Researcher: Our target is a YciI family protein from an unclassified Luteococcus. The starting antibody Fv covers two helical stretches and their neighbouring loops, a surface mixing acidic side chains, hydrophobic ones and glycines.

The target is: MSKTYLLQYTYGDGDRMVVLEEHKAYMRELVERRVNVVAGAYGPDETPGAVFVLRAGSPDEVAALSDADPFHSGGFVAERWITEFIPMSGELVEQVKG

The starting Fv is: VH: QVQLVQSGAEVKKPGASVKVSCKASGYDFTRSLTHWVRQAPGQGLEWMGRIDLYNGATKYAPRLQDRVTMTRDTSTSTVYMELSSLRSEDTAVYYCASHHKIGPYWGQGTTVTVSS VL: DVVMTQSPLSLPVTLGQPASISCKSSQSLVNSDGYTSLNWFQQRPGQSPRRLIYQVSKRSPGVPDRFSGSGSGTDFTLKISRVEAEDVGVYYCLQYYGFLSLFGQGTRLEIK

Here is the predicted structure of the unmutated complex.
């Protein structure tokens, strides 16, 4: 049974833009697989980072998806968090459910 | 703590191949991206390509893509760069540089001399 | 083809005086997110390069604040507010765009 997770990154001092195109291609692949629901970067005045709303069966599956992300596999992610997310209200709740 | 140690100097004839190694220590080898950069005598830096050490995926500079191969051996934490069909203009110092969370670390350089 | 061009190629400077190095791209390399991945590296004589500045203006850990970076679009500048003897070396700009890494040709900074 598929669930919804938040995957959150903070970025380190590496210049992750060196793999930006690979990261974008990977994220598009995950959209096609119905895994990547929505993803975004934190705003320019925030600590550099991102959040990804992903469909997966377990936290271990989310970790594996993140491990294959060029931003993470290339060593540019300083910290990450994986948290099950239970969509409860909002305009897009049905689209976000697992 | 973090170190990149490269193999020793090489002298080669035109037409031969060279394989330079870059051994990493002090970090999780498979969560890094390694670049190779070379510098001919008296010249600037030239990017040769990179390898993602998690999955082995490579990207090469278009000028070198027909002659360069990058690989890794996760069991020995070592990255390799092989350049084939050597020419005199390939005489250079070859550097590995690795990203791991906190910015790039550079090897000490490997001098490759191509002479007849 | 995208070319990164540095000027000047040779920069003699008196100790304690400012220095300024330009890096220009033949095309704008601002990626779709509005970020520009412009780096500055220093190579002291006989040493491996080290990164000074990333993302146009962010100093790497341990880099003195007399080094600063600025610019946008196609024009970027590295400034040294007061040159010290240890600053002798060659300075390179580098920009990532797509999978390519684009080095400038280098600026040799010398005392005197």
């Amino acid at each position: 049974m598929s669930k919804t997770y938040l995957l959150q990154y903070t970025y380190g001092d590496g210049d992750r833009m060196v793999v930006l195109e690979e990261h974008k291609a990977y994220m598009r692949e995950l959209v096609e697989r119905r895994v990547n629901v929505v993803a975004g970067a934190y705003g320019p005045d925030e600590t550099p980072g991102a959040v990804f709303v992903l469909r997966a069966g377990s936290p271990d599956e989310v970790a594996a998806l993140s491990d294959a992300d060029p931003f993470h596999s290339g060593g540019f992610v300083a910290e990450r968090w994986i948290t099950e997310f239970i969509p409860m209200s909002g305009e897009l709740v049905e689209q976000v459910k697992g | 703590q973090v170190q990149l140690v490269q193999s020793g100097a090489e002298v080669k004839k035109p037409g031969a191949s060279v394989k330079v190694s870059c051994k990493a220590s002090g970090y999780d080898f498979t969560r890094s991206l390694t670049h190779w950069v070379r510098q001919a005598p008296g010249q600037g830096l030239e990017w040769m390509g990179r390898i993602d050490l998690y999955n082995g995926a490579t990207k090469y500079a278009p000028r070198l893509q027909d002659r360069v191969t990058m690989t890794r051996d996760t069991s020995t934490s070592t990255v390799y760069m092989e350049l084939s069909s050597l020419r005199s203009e390939d005489t250079a110092v070859y550097y590995c540089a690795s990203h791991h969370k906190i910015g790039p670390y550079w090897g000490q350089g490997t001098t490759v001399t191509v002479s007849s | 083809d995208v070319v990164m061009t540095q000027s000047p190629l040779s920069l003699p400077v008196t100790l304690g005086q400012p220095a300024s190095i330009s890096c220009k791209s033949s095309q704008s390399l601002v990626n779709s997110d509005g970020y520009t991945s412009l780096n500055w590296f220093q190579q002291r004589p006989g040493q491996s390069p080290r990164r000074l500045i990333y993302q146009v203006s962010k100093r790497s850990p341990g880099v003195p604040d007399r080094f600063s970076g600025s610019g946008s679009g196609t024009d970027f500048t590295l400034k040294i507010s007061r040159v010290e003897a240890e600053d002798v070396g060659v300075y390179y700009c580098l920009q990532y765009y797509g999978f390519l890494s684009l080095f400038g040709q280098g600026t040799r900074l010398e005392i005197k």

Modeller: All structures and outcomes here are computed, so they are forecasts of binding and not measurements. Numbering runs sequentially along each chain. Residues marked heavy or light are the antibody's, and the rest are the target's. Each step is compared with the incumbent, the best design so far.

Researcher: We begin with light Tyr35 to Arg, in CDR-L1, where the tyrosine grazes Arg16. What happens?

Modeller: It underperforms badly in silico, with no reliable binding pose. Placing a positive charge near Arg16 may contribute.

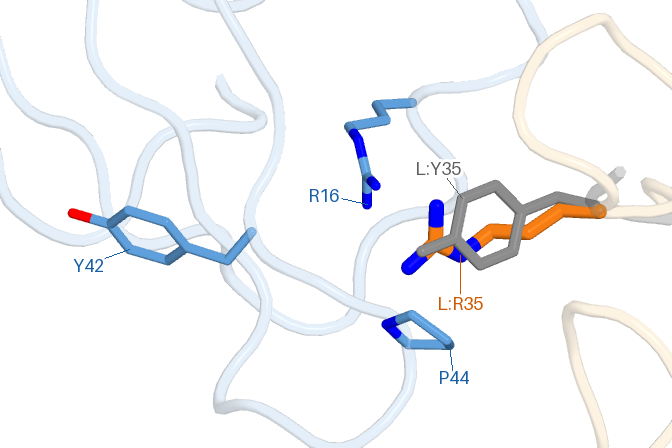
Light Tyr35 to Arg with Arg16, Tyr42 and Pro44; close-ups show the old side chain gray, the new one orange and target residues blue. In every panel, a dashed line is a polar contact in that particular model; the text goes by what most predictions agree on, which may be fewer bonds.

Researcher: What about heavy Asp52 to Glu, in CDR-H2? The aspartate hydrogen-bonds to Ser73.

Modeller: The two are level by the score, so the incumbent stays. Glutamate loses that bond and sits near the like-charged Glu22, which suggests the original bond contributes little.

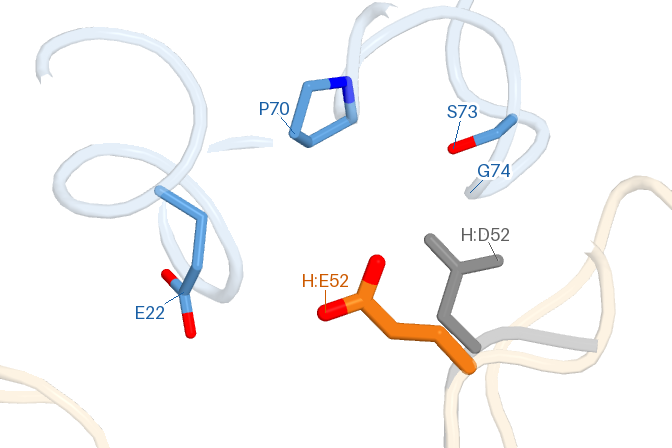
Heavy Asp52 to Glu with Glu22, Pro70, Ser73 and Gly74.

Researcher: Light Pro61, in CDR-L2, rests against Asp13. Suppose we take Pro61 to Val?

Modeller: That is expected to make little difference, and proline stays. Valine only brushes Asp13, so close packing here seems dispensable.

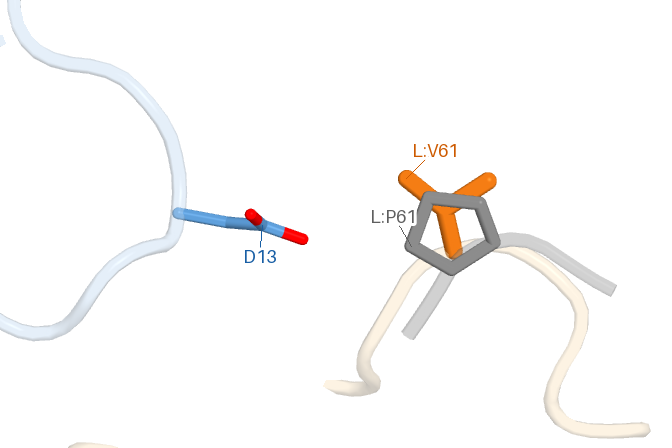
Light Pro61 to Val with Asp13.

Researcher: And light Asn31 to Tyr, where the CDR-L1 asparagine lies against Leu20?

Modeller: It is far inferior by the score, and the complex becomes too uncertain to read. A ring might seem a good partner for leucine, but there may be no room for one.

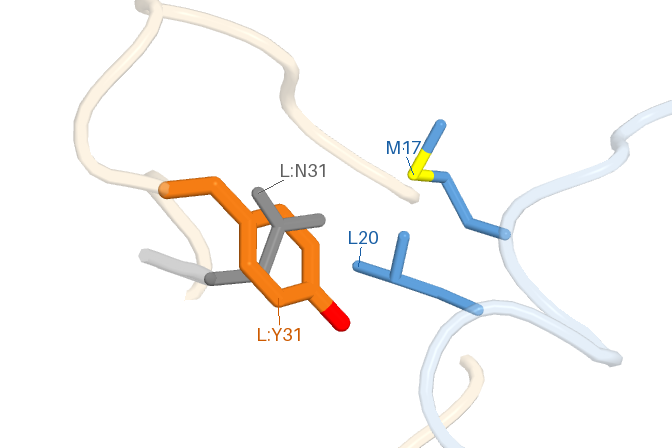
Light Asn31 to Tyr with Met17 and Leu20.

Researcher: Light Tyr96, in CDR-L3, packs against Asp15, Met17 and Val18. How does Tyr96 to Lys fare?

Modeller: It is expected to hurt greatly, and no dependable pose emerges. Lysine could in principle pair with Asp15, but it probably cannot replace a broad ring against methionine and valine.

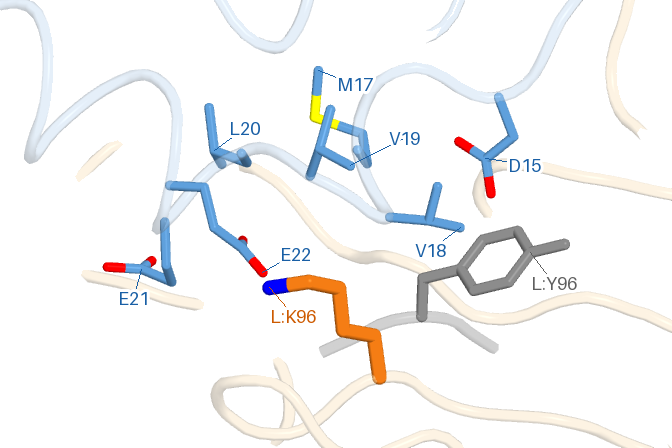
Light Tyr96 to Lys with Asp15 and the stretch from Met17 to Glu22.

Researcher: What of the opposite charge at that site, light Tyr96 to Asp?

Modeller: This also underperforms severely in silico, with no trustworthy pose. Since both charges fare poorly, the likely common cause is losing the ring from a partly hydrophobic patch.

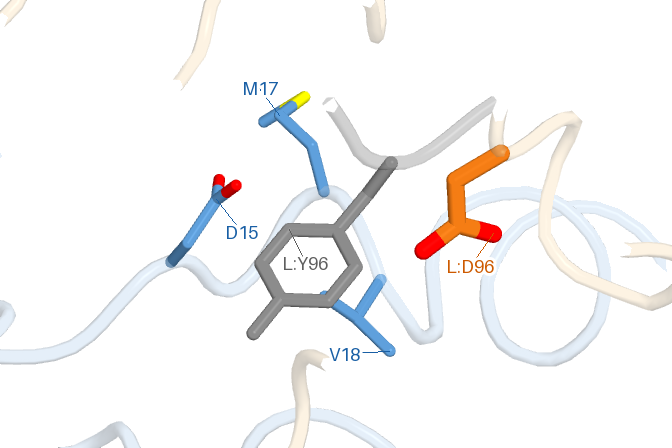
Light Tyr96 to Asp with Asp15, Met17 and Val18.

Researcher: Heavy Tyr54, in CDR-H2, lies against Asp67, Ala68 and Ser73. What does Tyr54 to Phe do?

Modeller: It matches the incumbent in silico without displacing it. Phenylalanine still meets Asp67 and Ser73, though not Ala68, so the hydroxyl appears unimportant.

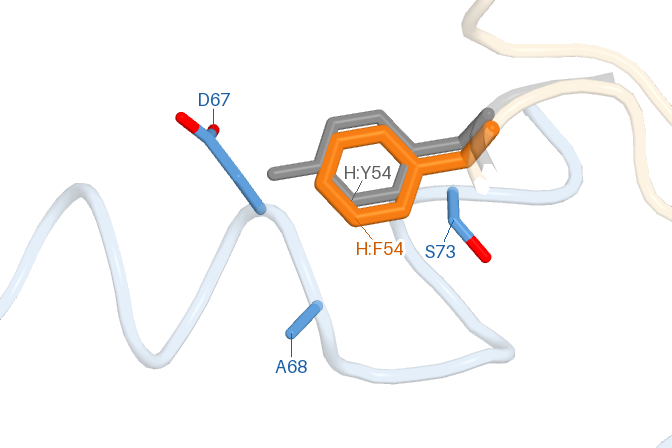
Heavy Tyr54 to Phe with Asp67, Ala68 and Ser73.

Researcher: How about heavy His99 to Tyr, in CDR-H3? The histidine leans on Phe76.

Modeller: By the score it is far inferior, and its placement is unresolved. Both side chains are aromatic, but the longer tyrosine may not fit this space.

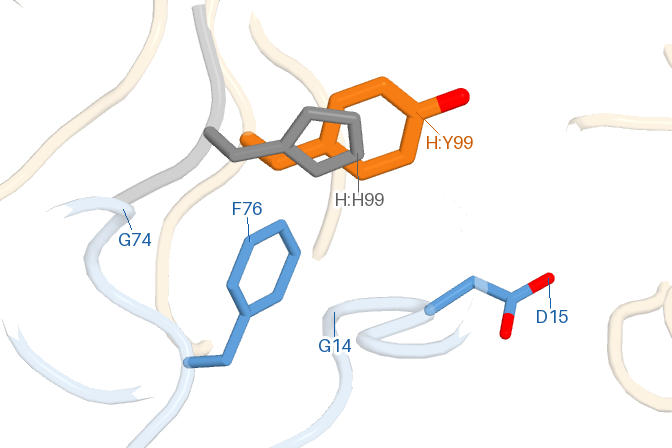
Heavy His99 to Tyr with Gly14, Asp15, Gly74 and Phe76.

Researcher: Consider heavy Asp52 to Tyr, again replacing the hydrogen-bond partner of Ser73.

Modeller: It outperforms the incumbent in silico and takes its place. Tyrosine packs against Val19, Glu22, Pro70, Ser73 and Gly74, and hydrogen-bonds to Glu22. The ring likely fills space that neither acid does, while its hydroxyl complements the target's carboxylate.

Other contacts shift too. Heavy Arg31 trades its Asp67 salt bridge for a bond to the Val77 backbone, heavy His99 moves from Phe76 to Val18, and heavy Lys101 loses its backbone bond to Asp13.

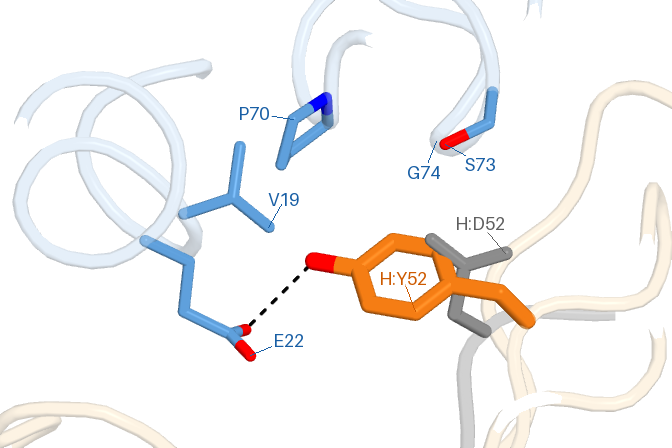
Heavy Asp52 to Tyr with Val19, Glu22, Pro70, Ser73 and Gly74.

Researcher: With heavy Tyr52 in place, light Tyr35 packs against Met17. What does light Tyr35 to Arg do here?

Modeller: It is expected to hurt, so tyrosine stays. Arginine still contacts Met17, and heavy Lys101 gains backbone bonds to Gly14 and Gly75, so the contacts do not explain the decline.

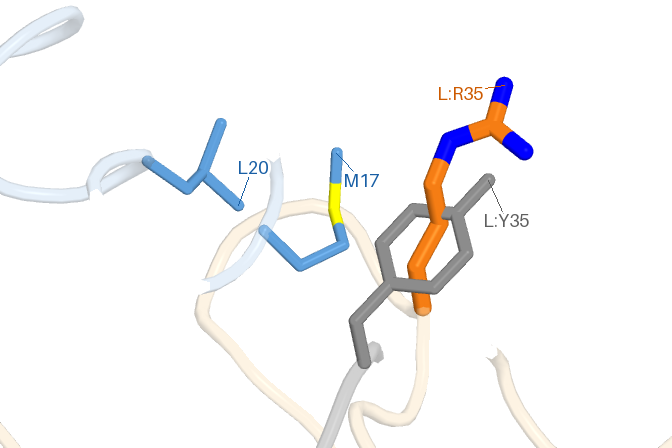
Light Tyr35 to Arg with Met17 and Leu20.

Researcher: Heavy Leu33, in CDR-H1, now only skims Val19 and Gly74. What about Leu33 to Asn?

Modeller: The variant heavily underperforms in silico and has no convincing pose. Such light contact hardly accounts for that, but leucine may support its loop or cover nonpolar surface in a way an amide cannot.

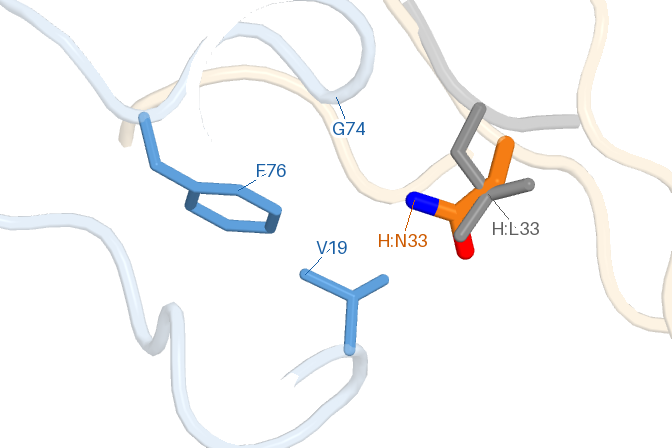
Heavy Leu33 to Asn with Val19, Gly74 and Phe76.

Researcher: In the same loop, heavy Arg31 packs against His72 and bonds to the Val77 backbone. How does Arg31 to Tyr compare?

Modeller: It is superior by the score and becomes the incumbent. Tyrosine hydrogen-bonds to Asp67, packs against Asp67, His72 and Ser73, and makes a backbone bond with Gly75. Heavy Lys101 gains a backbone bond to Gly14, while heavy Tyr54 loses contact with Ser73. With the arginine's salt bridge already gone, a ring that both packs and reaches Asp67 plausibly uses the position better.

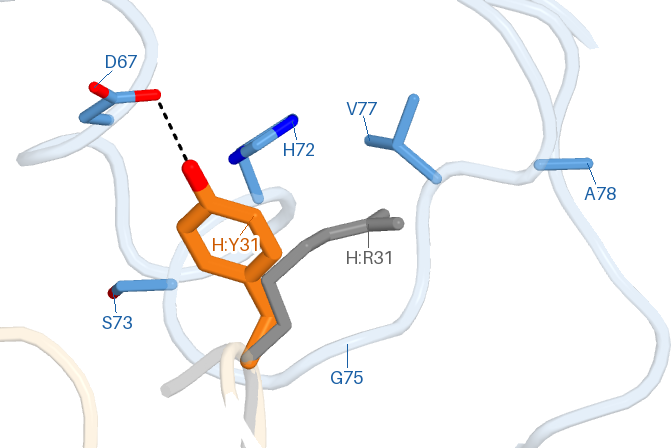
Heavy Arg31 to Tyr with Asp67, His72, Ser73, Gly75, Val77 and Ala78.

Researcher: Carrying both new tyrosines, we revisit light Tyr35 to Arg. The old ring still rests on Met17.

Modeller: The mutation is expected to hurt severely, and no credible pose results. Arginine loses in all three backgrounds, perhaps because a neutral ring better suits a site beside Met17 and the positive Arg16.

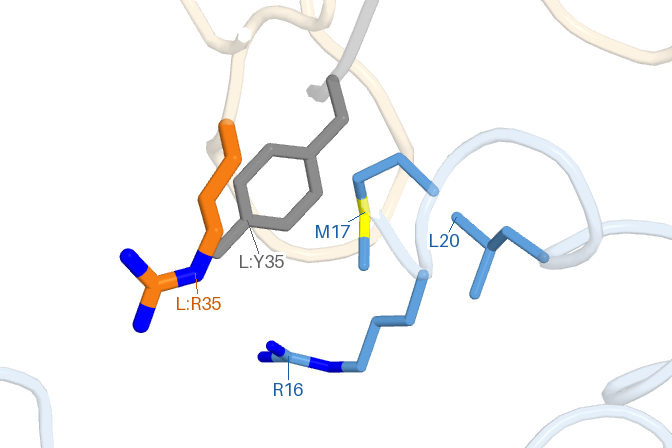
Light Tyr35 to Arg with Arg16, Met17 and Leu20.

Researcher: Heavy Ser32, in CDR-H1, makes a backbone-to-backbone bond with Ser73. What follows from Ser32 to Glu?

Modeller: It is greatly inferior by the score, with no clear binding mode. Glutamate has the same backbone atoms, but its longer, charged side chain may prevent the close approach that bond needs.

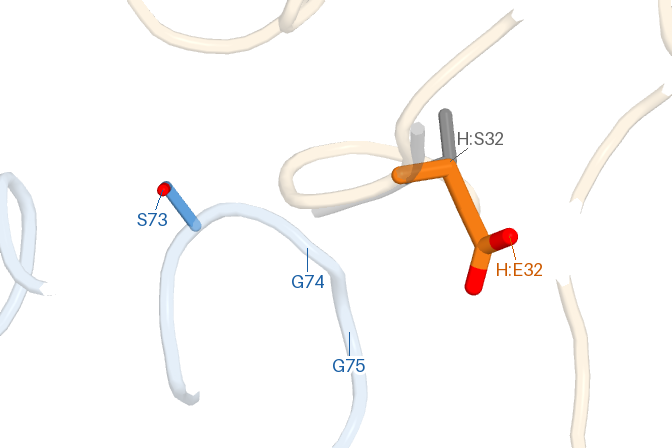
Heavy Ser32 to Glu with Ser73, Gly74 and Gly75.

Researcher: And heavy Ile102 to Asn, in CDR-H3, where isoleucine makes glancing contact with Asp13?

Modeller: This outperforms the incumbent in silico and is kept. Asparagine packs against Asp13 and hydrogen-bonds to its backbone, which an isoleucine side chain cannot do. A small amide probably suits this polar loop better. Meanwhile, heavy Leu33 gains a backbone bond to Gly74 and packs against Gly74 and Phe76, though heavy Tyr54 loses a hydrogen bond to Asp67 and light Gln55 stops packing against Asp15.

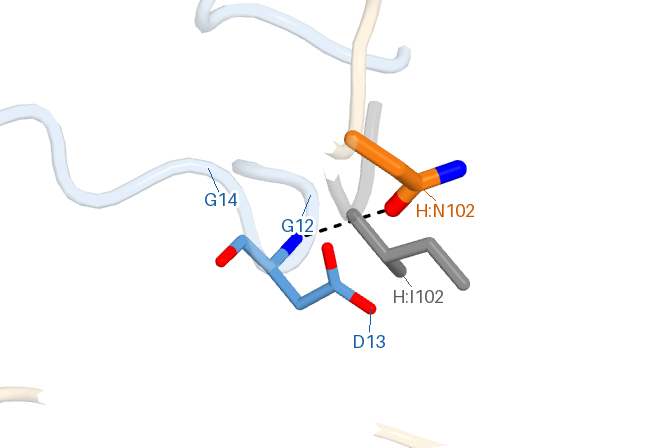
Heavy Ile102 to Asn with Gly12, Asp13 and Gly14.

Researcher: Which design is best overall?

Modeller: The one combining heavy Asp52 to Tyr, Arg31 to Tyr and Ile102 to Asn, with the light chain unchanged. It far outperforms the start in silico, although its predicted interface carries only moderate confidence.

Its sequence is: VH: QVQLVQSGAEVKKPGASVKVSCKASGYDFTYSLTHWVRQAPGQGLEWMGRIYLYNGATKYAPRLQDRVTMTRDTSTSTVYMELSSLRSEDTAVYYCASHHKNGPYWGQGTTVTVSS VL: DVVMTQSPLSLPVTLGQPASISCKSSQSLVNSDGYTSLNWFQQRPGQSPRRLIYQVSKRSPGVPDRFSGSGSGTDFTLKISRVEAEDVGVYYCLQYYGFLSLFGQGTRLEIK

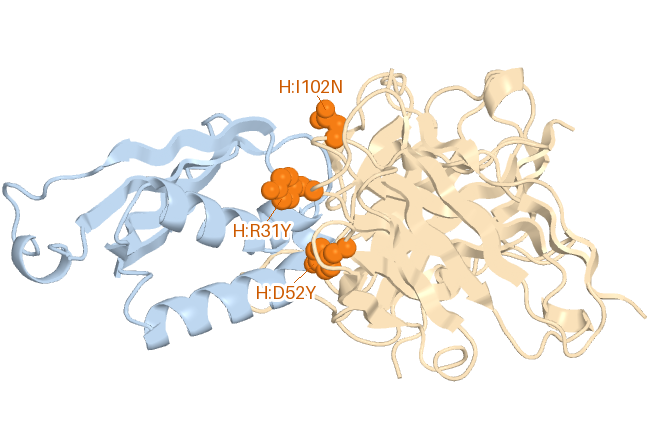
The final complex, target pale blue and binder pale orange, with side chains that differ from the start as orange spheres.

Researcher: So what does this target want from a binder?

Modeller: The predictions favor neutral side chains that both pack and hydrogen-bond: tyrosine at heavy 52 for Glu22, tyrosine at heavy 31 for Asp67, and asparagine at heavy 102 for the Asp13 backbone. Along the Ser73 to Phe76 stretch, they favor keeping small heavy Ser32, hydrophobic heavy Leu33 and compact heavy His99. Around Met17 and Val18, they favor the rings of light Tyr35 and Tyr96.

Salt bridges from heavy Arg50 to Glu22, light Arg51 to Asp13 and light Asp33 to Lys24 also appear in the final model, though no step tests them. Heavy 54 tolerates phenylalanine, and light 61 tolerates valine.

The predictions argue against arginine at light 35, either charge at light 96, glutamate at heavy 32, asparagine at heavy 33, and tyrosine at light 31 or heavy 99. A new ring seems to pay only where there is room for it and a partner for its hydroxyl.